The starting design was an antibody Fv modelled against a Macro domain-containing protein, where it lay across a strand and the neighbouring helices.

Target sequence: MIEERIKGDVFPYLMKKDNNFDAFVHGCNCFCTMGKGIAPLVKKHFYAAYEADLLTEKGDRSKLGDYTWAWFNEYKLEIINAYTQYDYRKAYGDTDINVSYHAIREVFRKLNKDYRGCRFAIPKIGAGLAGGDWELIEKIINEETPHLHITLFYLED

Starting design: VH: QVQLVQSGAEVKKPGASVKVSCKGSGYTFTSYYMHWVRQAPGQRLEWIGEIDTKNGNTRYNQKFKGRVTLTVDISASTAYMELSSLRSEDTAVYYCARQKRPQQIIDIWGQGTLVTVSS VL: DVVMTQSPLSLPVTPGEPASISCRSSQSLVNEDGVKLLNWYLQKPGQSPQLLIYGGSNQASGVPDRFSGSGSGTDFTLKISRVEAEDVGVYYCMQFLQAPYTFGQGTKVEIK

Folding the sequences together gives this model.
Amino acid sequence: MIEERIKGDVFPYLMKKDNNFDAFVHGCNCFCTMGKGIAPLVKKHFYAAYEADLLTEKGDRSKLGDYTWAWFNEYKLEIINAYTQYDYRKAYGDTDINVSYHAIREVFRKLNKDYRGCRFAIPKIGAGLAGGDWELIEKIINEETPHLHITLFYLED
Amino acid sequence: QVQLVQSGAEVKKPGASVKVSCKGSGYTFTSYYMHWVRQAPGQRLEWIGEIDTKNGNTRYNQKFKGRVTLTVDISASTAYMELSSLRSEDTAVYYCARQKRPQQIIDIWGQGTLVTVSS
Amino acid sequence: DVVMTQSPLSLPVTPGEPASISCRSSQSLVNEDGVKLLNWYLQKPGQSPQLLIYGGSNQASGVPDRFSGSGSGTDFTLKISRVEAEDVGVYYCMQFLQAPYTFGQGTKVEIK
């Protein structure tokens, strides 16, 4: 569950040998773009995580609710690409919401099982440019992650 | 506690079939492909095939020419490899090994199952 | 099939000294996106293989810092900066570019 909240840029907290995290999770589209939001910084600082994304089929809807990962031995840190939205583009004739609440639930359910007891850092996954309701997303994450120790990083109230 | 636990050693005669089981625990079984790999005495590792545990789709090494069948039982979190028309050359340790979908990384292997084919 | 060739096949080492294992493929293991599809495994005596390196140079979780991978194209190297007694076993490279996926012959590392 989300146990801590820190206002600030997450990357300085991740990129040191004595960080307090086992994993960092960020939201991804299914098209391997990493072009917007926090994803360009993941690509810049954690390039092997982008390589893990590139090994997937571009446009594959079956990635929704799943994840890929890359391990960074320097920081003892796993970077997790969580597939929480299908397309990076706005849907024609629809709302501005690209995030899938179902995909968020599925990926965190898997992470709760696969990373039991681990300390996680997350941004506001699915909010902002993805258009999701953070209050709802936070509720979903907390429901699905009783075995994870999550710290939320955010830039604005 | 991710584990792949395989069935016990088997002794078979030439021409018989063998079915090896591989039970996954401690992880989301349907999030992984299951691979099968064998190692004959003193030989290198040899890839047999893979199965998508979610939909049952398979891909085989053509060397086995239709002698191998891979299946899954999702409810039991168990994968199976059946090898038919056994020959003495099929004597090997048979491993199951998982691959995180959709990555190209085989990370965890079963303990191995010795299959001995002798007359 | 992609042929994988390791050298040396036998590597006696003194504890605390470096070790290097070469793996060569019959074709490039770099895909159209520049990702290297070469993994390294260690099979300790009486055990199943364990993942050390994936993607040519990425350490698997729980692997000591003394293990590193490098290379591209058809030539890849596994290095152990300081060999320890627990590092004995057979080291395999594996290509994951195309089926059938294939392994090198193995390099037996042992303490002399």

Binder residues carry the prefix H: or L: for the heavy or light chain, and target residues have none. Numbering is sequential along each chain and follows no antibody scheme. All structures and changes in binding were computed, not measured.

CDR-H3 sat on the strand. H:Lys100 formed a salt bridge with Asp66, lay against Tyr67 and hydrogen-bonded to its backbone. H:Pro102 rested on Thr56, Lys63 and Thr68, and H:Gln103 hydrogen-bonded to Trp69. In CDR-H1, the backbones of H:Tyr27 and H:Thr28 bonded to the helical residues Lys113 and Asp114, respectively. CDR-L1 covered Leu54 and Leu55, while CDR-L2 and nearby framework residues met Trp71 and Asn73. Each design was compared with its parent, the best design up to that point.

## Design 1: L:V35S/L:Y54L

The L:V35S/L:Y54L design was predicted to bind much more weakly. In the parent, L:Val35 of CDR-L1 lay against Leu54 and Leu55, and the framework residue L:Tyr54 hydrogen-bonded to the Trp71 backbone. The variant could not be placed reliably on the target. Serine offers less nonpolar surface and leucine lacks a hydroxyl, so either substitution could have been responsible.

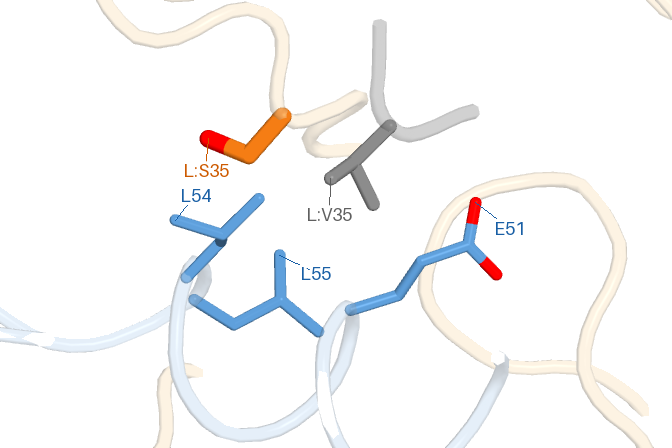
L:V35S is shown with Glu51, Leu54 and Leu55, the old side chain in gray, the new one in orange and target residues in blue. The close-ups each come from a single predicted structure, whose polar contacts are dashed; only those that persist from model to model count as bonds in the text.

## Design 2: L:L37Y

With L:L37Y, the modelled interaction got weaker. L:Leu37 in CDR-L1 had made a hydrophobic contact with Leu55. The larger, more rigid tyrosine may have fitted poorly there, although its binding geometry was too uncertain to confirm this.

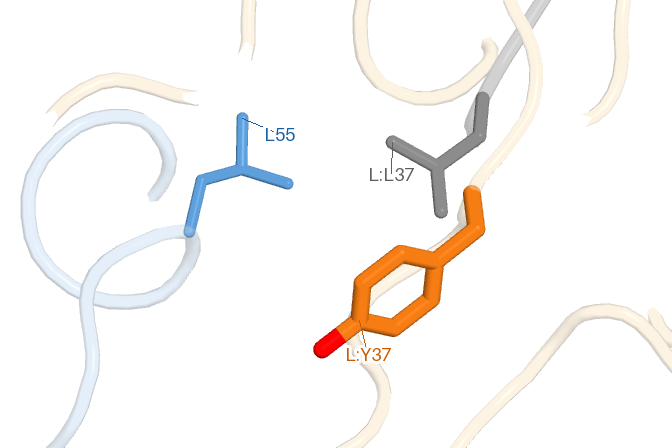
L:L37Y is shown beside the target's Leu55.

## Design 3: L:N31Y

L:N31Y was predicted to be strongly deleterious. L:Asn31, also in CDR-L1, had only grazed Leu55, and the variant gave no dependable model of the complex. So slight a contact did not explain the loss; the aromatic ring may have crowded the interface or altered the loop.

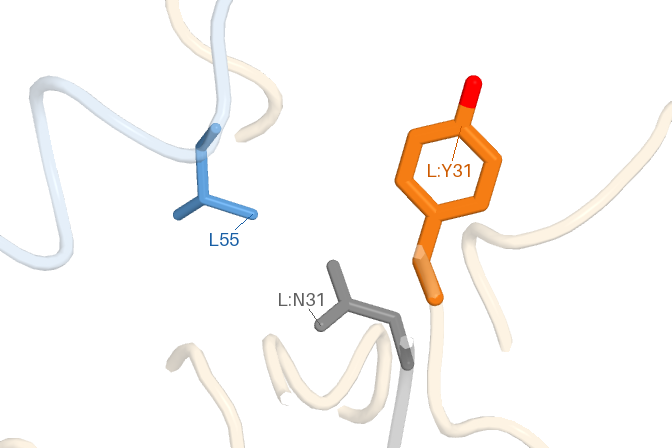
L:N31Y is drawn with the target's Leu55.

## Design 4: H:Q104K/L:D33Q

The H:Q104K/L:D33Q design was predicted to bind more tightly and became the parent. L:Asp33 in CDR-L1 had touched Leu54 and formed a salt bridge with Lys58. Glutamine gave up the salt bridge, stayed against Leu54 and hydrogen-bonded to its backbone, as an amide donor can. In CDR-H3, H:Lys104 only brushed Leu55, like the glutamine before it. The new hydrogen bond may have helped, but the two substitutions were not tested apart.

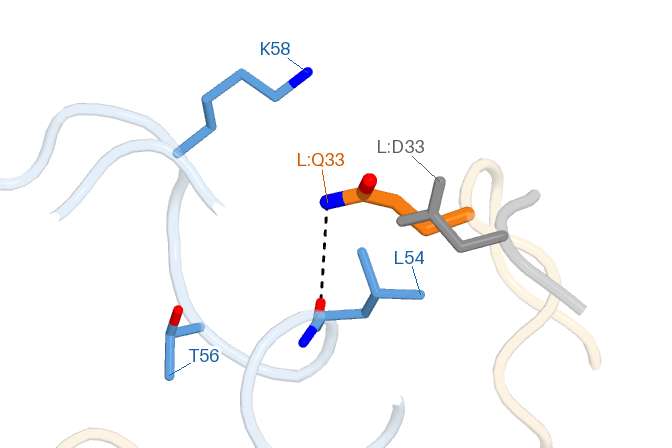
L:D33Q appears with the target's Leu54, Thr56 and Lys58.

## Design 5: H:S31N/L:L37W

Predicted binding was much worse with H:S31N/L:L37W. H:Ser31 in CDR-H1 had made marginal contact with Asp66 and Lys110, and L:Leu37 had rested on Leu55. No trustworthy arrangement emerged for the variant. Together with design 2, this suggested that aromatic bulk suited L:37 poorly, though a cost from the asparagine could not be excluded.

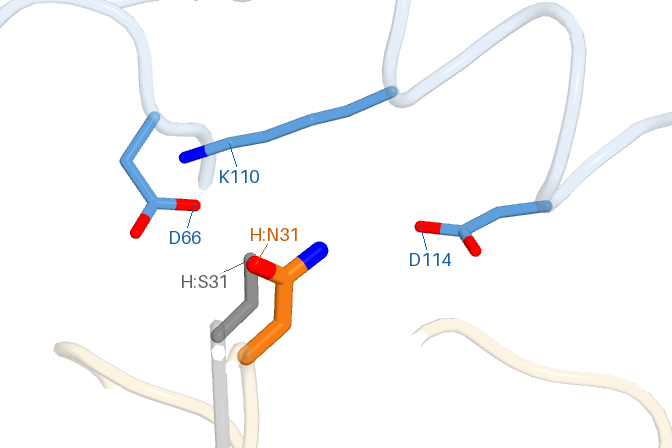
H:S31N is shown with the target's Asp66, Lys110 and Asp114.

## Design 6: L:L37M

L:L37M was predicted to be neutral and was not kept. Methionine lay against Leu55 as leucine had. A flexible nonpolar side chain of similar size could apparently serve where tyrosine had not.

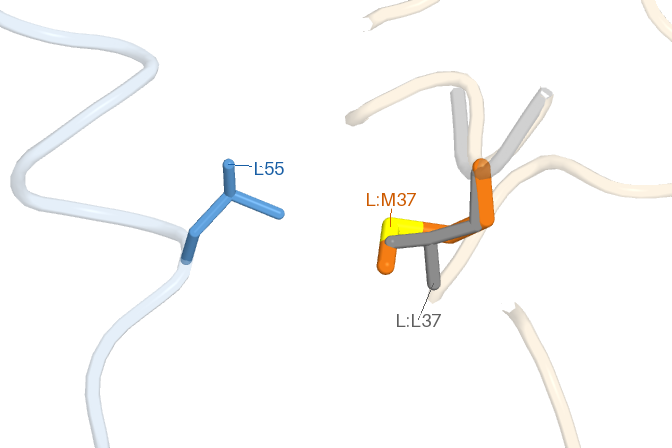
L:L37M is drawn next to the target's Leu55.

## Design 7: H:T53A/L:A99K

H:T53A/L:A99K left the modelled interaction about the same, so design 4 remained the parent. Neither H:53 in CDR-H2 nor L:99 in CDR-L3 made persistent contact with the target before or after substitution, which probably accounted for the tolerance.

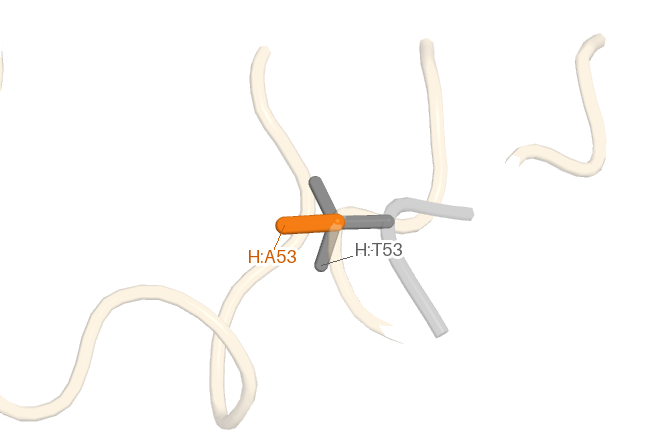
H:T53A is shown with no target residue near enough to draw.

## Design 8: H:T28Y

H:T28Y was predicted to be beneficial and was carried forward. Threonine at this CDR-H1 position had packed against Lys110. Tyrosine spread across Arg109, Lys110 and Lys113 and kept the backbone hydrogen bond to Asp114. Arginine and lysine have long aliphatic stems and cationic tips, both of which suit an aromatic ring, so the wider coverage plausibly explained the gain. Elsewhere, H:Gln103 gained packing and a hydrogen bond with Trp69 relative to the parent.

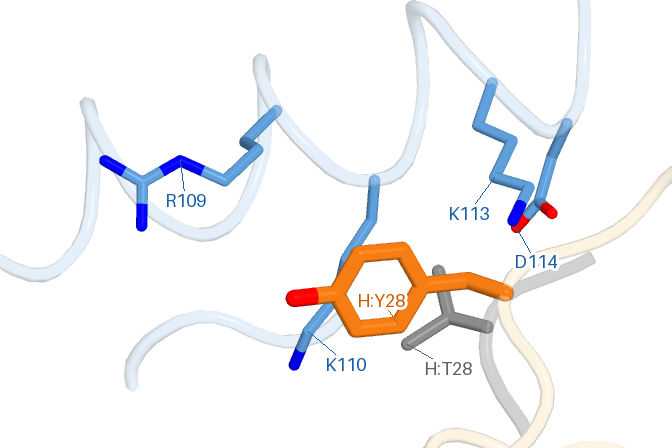
H:T28Y appears with the target's Arg109, Lys110, Lys113 and Asp114.

## Design 9: H:Y28T/H:K100H

The H:Y28T/H:K100H design was predicted to bind worse. Threonine kept the backbone bond to Asp114 and added one from its side chain, but lost the packing on Arg109, Lys110 and Lys113. In CDR-H3, histidine preserved the Tyr67 contacts without the salt bridge to Asp66, as expected of a shorter, mostly uncharged residue. H:Pro102 also left Thr56. Both substitutions removed contacts, and their shares could not be separated.

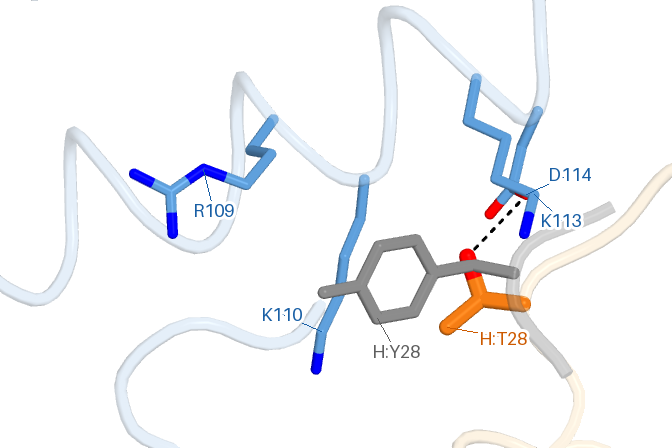
H:Y28T is drawn with the target's Arg109, Lys110, Lys113 and Asp114.

## Design 10: H:Y28E

With H:Y28E, the modelled interaction got much weaker. Glutamate retained the backbone bond to Asp114 and formed salt bridges with Arg109 and Lys113, but the packing of the tyrosine was gone. Exposed ion pairs compete with water and often yield little, so covering this basic patch seemed to matter more than matching its charge.

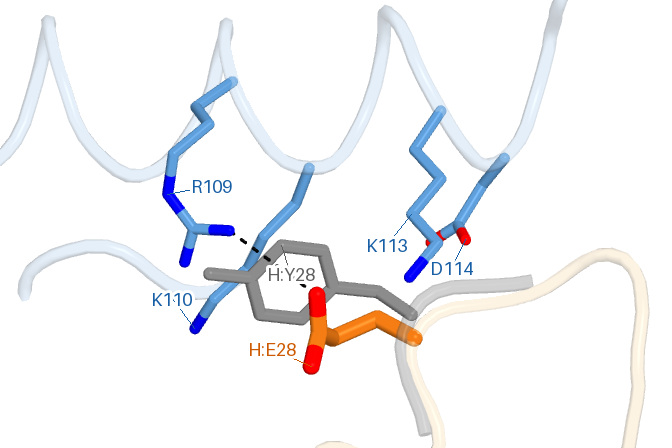
H:Y28E is shown beside the target's Arg109, Lys110, Lys113 and Asp114.

## Design 11: H:P102L

The H:P102L design was predicted to bind much more tightly and replaced design 8 as the parent. Proline in CDR-H3 had contacted Thr56, Lys63 and Thr68. Leucine left Thr56, kept Lys63 and Thr68, and reached Asp66 and Tyr83. Its longer, branched side chain probably filled this site better, and removing proline may also have let the loop adjust. In addition, H:Lys104 settled against Leu55 and the H:Tyr27 backbone regained its bond to Lys113, while L:Gln33 lost its packing on Leu54.

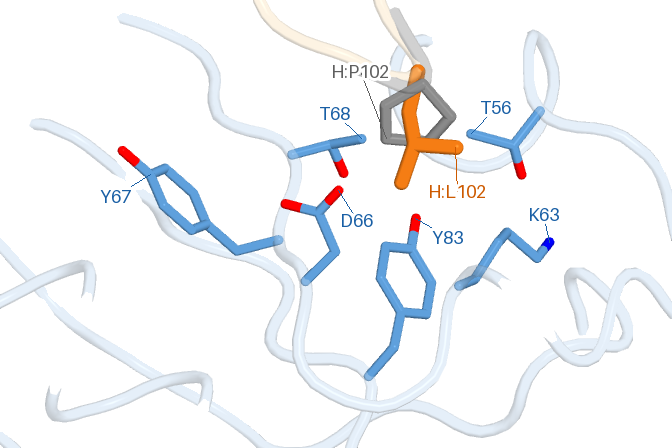
H:P102L appears among the target's Thr56, Lys63, Asp66, Tyr67, Thr68 and Tyr83.

## Design 12: L:S61Q

Predicted binding was essentially unchanged by L:S61Q, which was not retained. Serine and glutamine at this CDR-L2 position both lay against Trp71, so the extra length found no new partner. The bond from the H:Tyr27 backbone to Lys113 disappeared without evident cost.

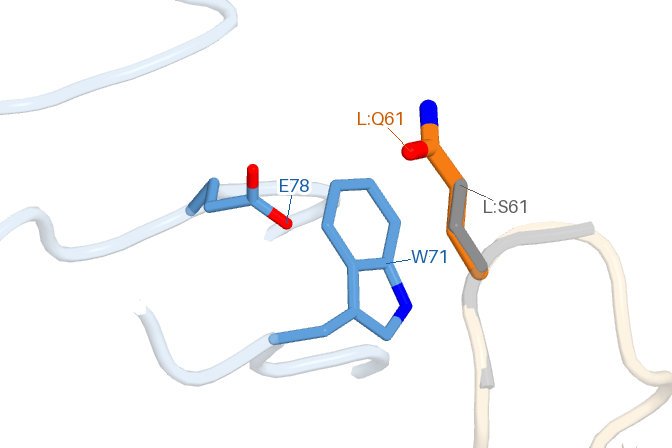
L:S61Q is drawn with the target's Trp71 and Glu78.

## Design 13: H:Y28I/H:I105V

H:Y28I/H:I105V was predicted to be deleterious. In this parent, H:Tyr28 covered Arg109 and Lys110 and bonded to Asp114 through its backbone. Isoleucine contacted Lys110 and Lys113 but lost both Arg109 and that bond. In CDR-H3, H:Val105 stayed against Trp69 as the larger isoleucine had, and H:Leu102 picked up Thr56. The contacts changed more at H:28, but the smaller side chain at H:105 may also have contributed.

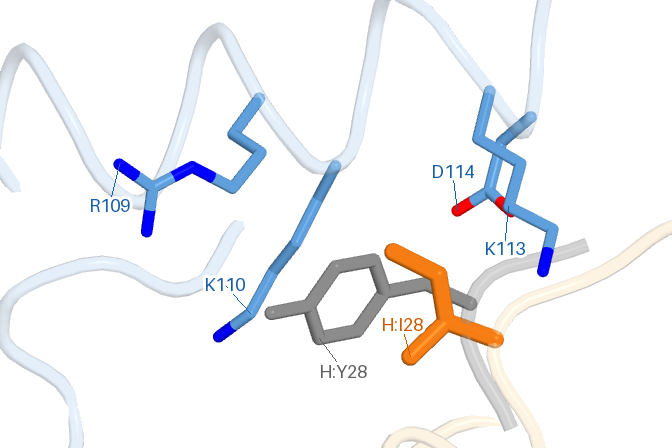
H:Y28I is shown with the target's Arg109, Lys110, Lys113 and Asp114.

## Design 14: H:Y28F

The H:Y28F design was predicted to bind more weakly. Phenylalanine kept the Lys110 contact and the backbone bond to Asp114 but no longer lay on Arg109, suggesting that the tyrosine hydroxyl extended or positioned the ring's contact. The bond between H:Tyr27 and Lys113 was also lost, although design 12 had tolerated that.

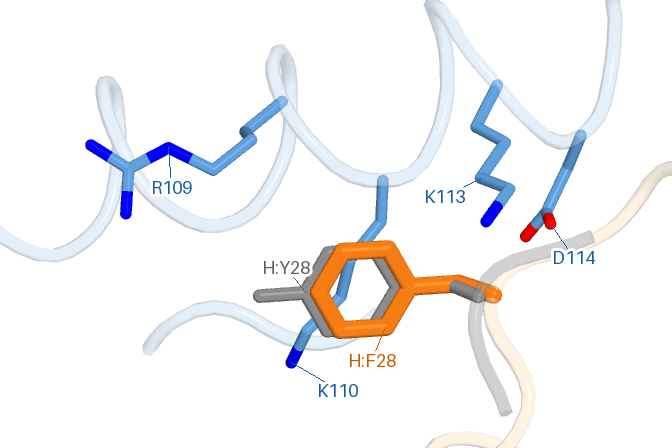
H:Y28F appears beside the target's Arg109, Lys110, Lys113 and Asp114.

## Design 15: H:R101Q

H:R101Q was predicted to be neutral, and the parent was kept. H:Arg101 in CDR-H3 had only skimmed Asp66 and Tyr67, and glutamine made no lasting contact, so the arginine appeared to contribute little. The H:Tyr27 bond to Lys113 again dropped out.

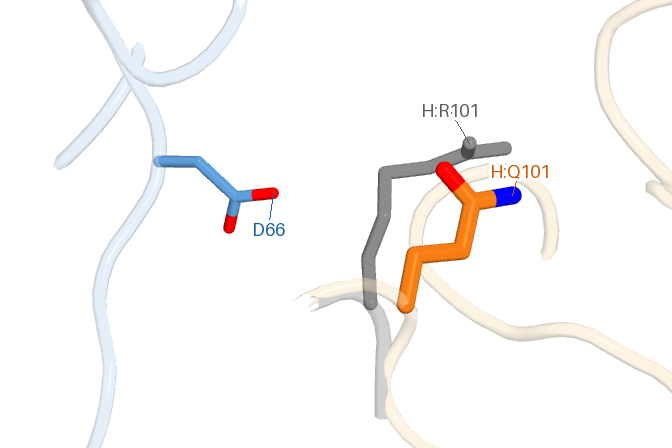
H:R101Q is drawn with the target's Asp66.

## Design 16: H:R101D

With H:R101D, the modelled interaction stayed about as strong, and the substitution was not adopted. In place of the arginine's glancing contacts, aspartate brought a negative charge close to Asp66. Repulsion might have been expected, and the contacts did not explain why no penalty appeared.

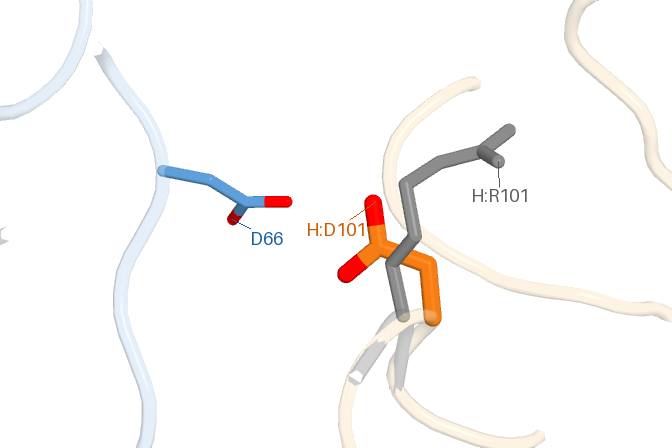
H:R101D is shown near the target's Asp66.

## The final design and what the target favored

Design 11 was the best overall. It carried H:T28Y/H:P102L/H:Q104K/L:D33Q and was predicted to bind much more tightly than the starting design, with a confidently modelled interface.

Final design: VH: QVQLVQSGAEVKKPGASVKVSCKGSGYYFTSYYMHWVRQAPGQRLEWIGEIDTKNGNTRYNQKFKGRVTLTVDISASTAYMELSSLRSEDTAVYYCARQKRLQKIIDIWGQGTLVTVSS VL: DVVMTQSPLSLPVTPGEPASISCRSSQSLVNEQGVKLLNWYLQKPGQSPQLLIYGGSNQASGVPDRFSGSGSGTDFTLKISRVEAEDVGVYYCMQFLQAPYTFGQGTKVEIK

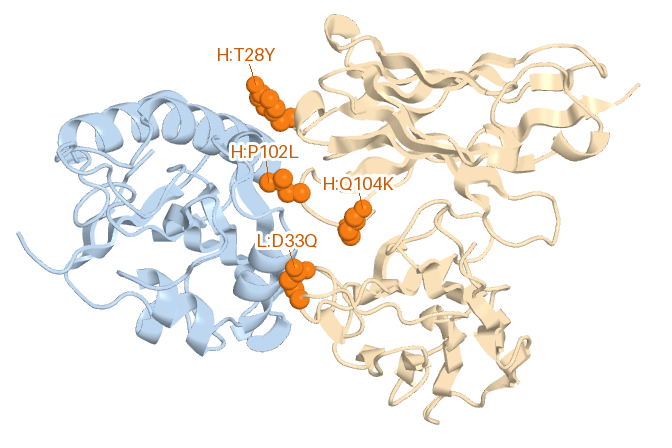
The whole final complex is shown with the target in pale blue, the binder in pale orange and the side chains that differ from the start as orange spheres.

The predictions favored broader packing at two heavy-chain positions: leucine at H:102, against Lys63, Asp66, Thr68 and Tyr83, and tyrosine at H:28, across Arg109 and Lys110. Along the strand, the favored design kept a positive H:Lys100 for Asp66, with a hydrogen-bonding H:Gln103 and a nonpolar H:Ile105 for Trp69. Leu55 was covered by H:Lys104, which was favored jointly with L:Gln33, and by modest nonpolar side chains: valine at L:35 and leucine at L:37, where methionine also served. L:Tyr54 engaged Trp69 and the Trp71 backbone, L:Ser61 touched Trp71, and L:Gln59 and L:Asp65 hydrogen-bonded to Asn73. Several of these residues were varied only in pairs or not at all, so their individual roles remained inferences.

The predictions disfavored aromatic residues at L:31 and L:37, the combined loss of L:Val35 and L:Tyr54, and every design that replaced H:Tyr28, even with phenylalanine or a salt-bridging glutamate. Substitutions at H:53, H:101, L:61 and L:99 made little difference. Overall, the modelled target favored side chains that covered its surface closely and preserved the hydrogen bonds along the strand over those that offered a complementary charge alone.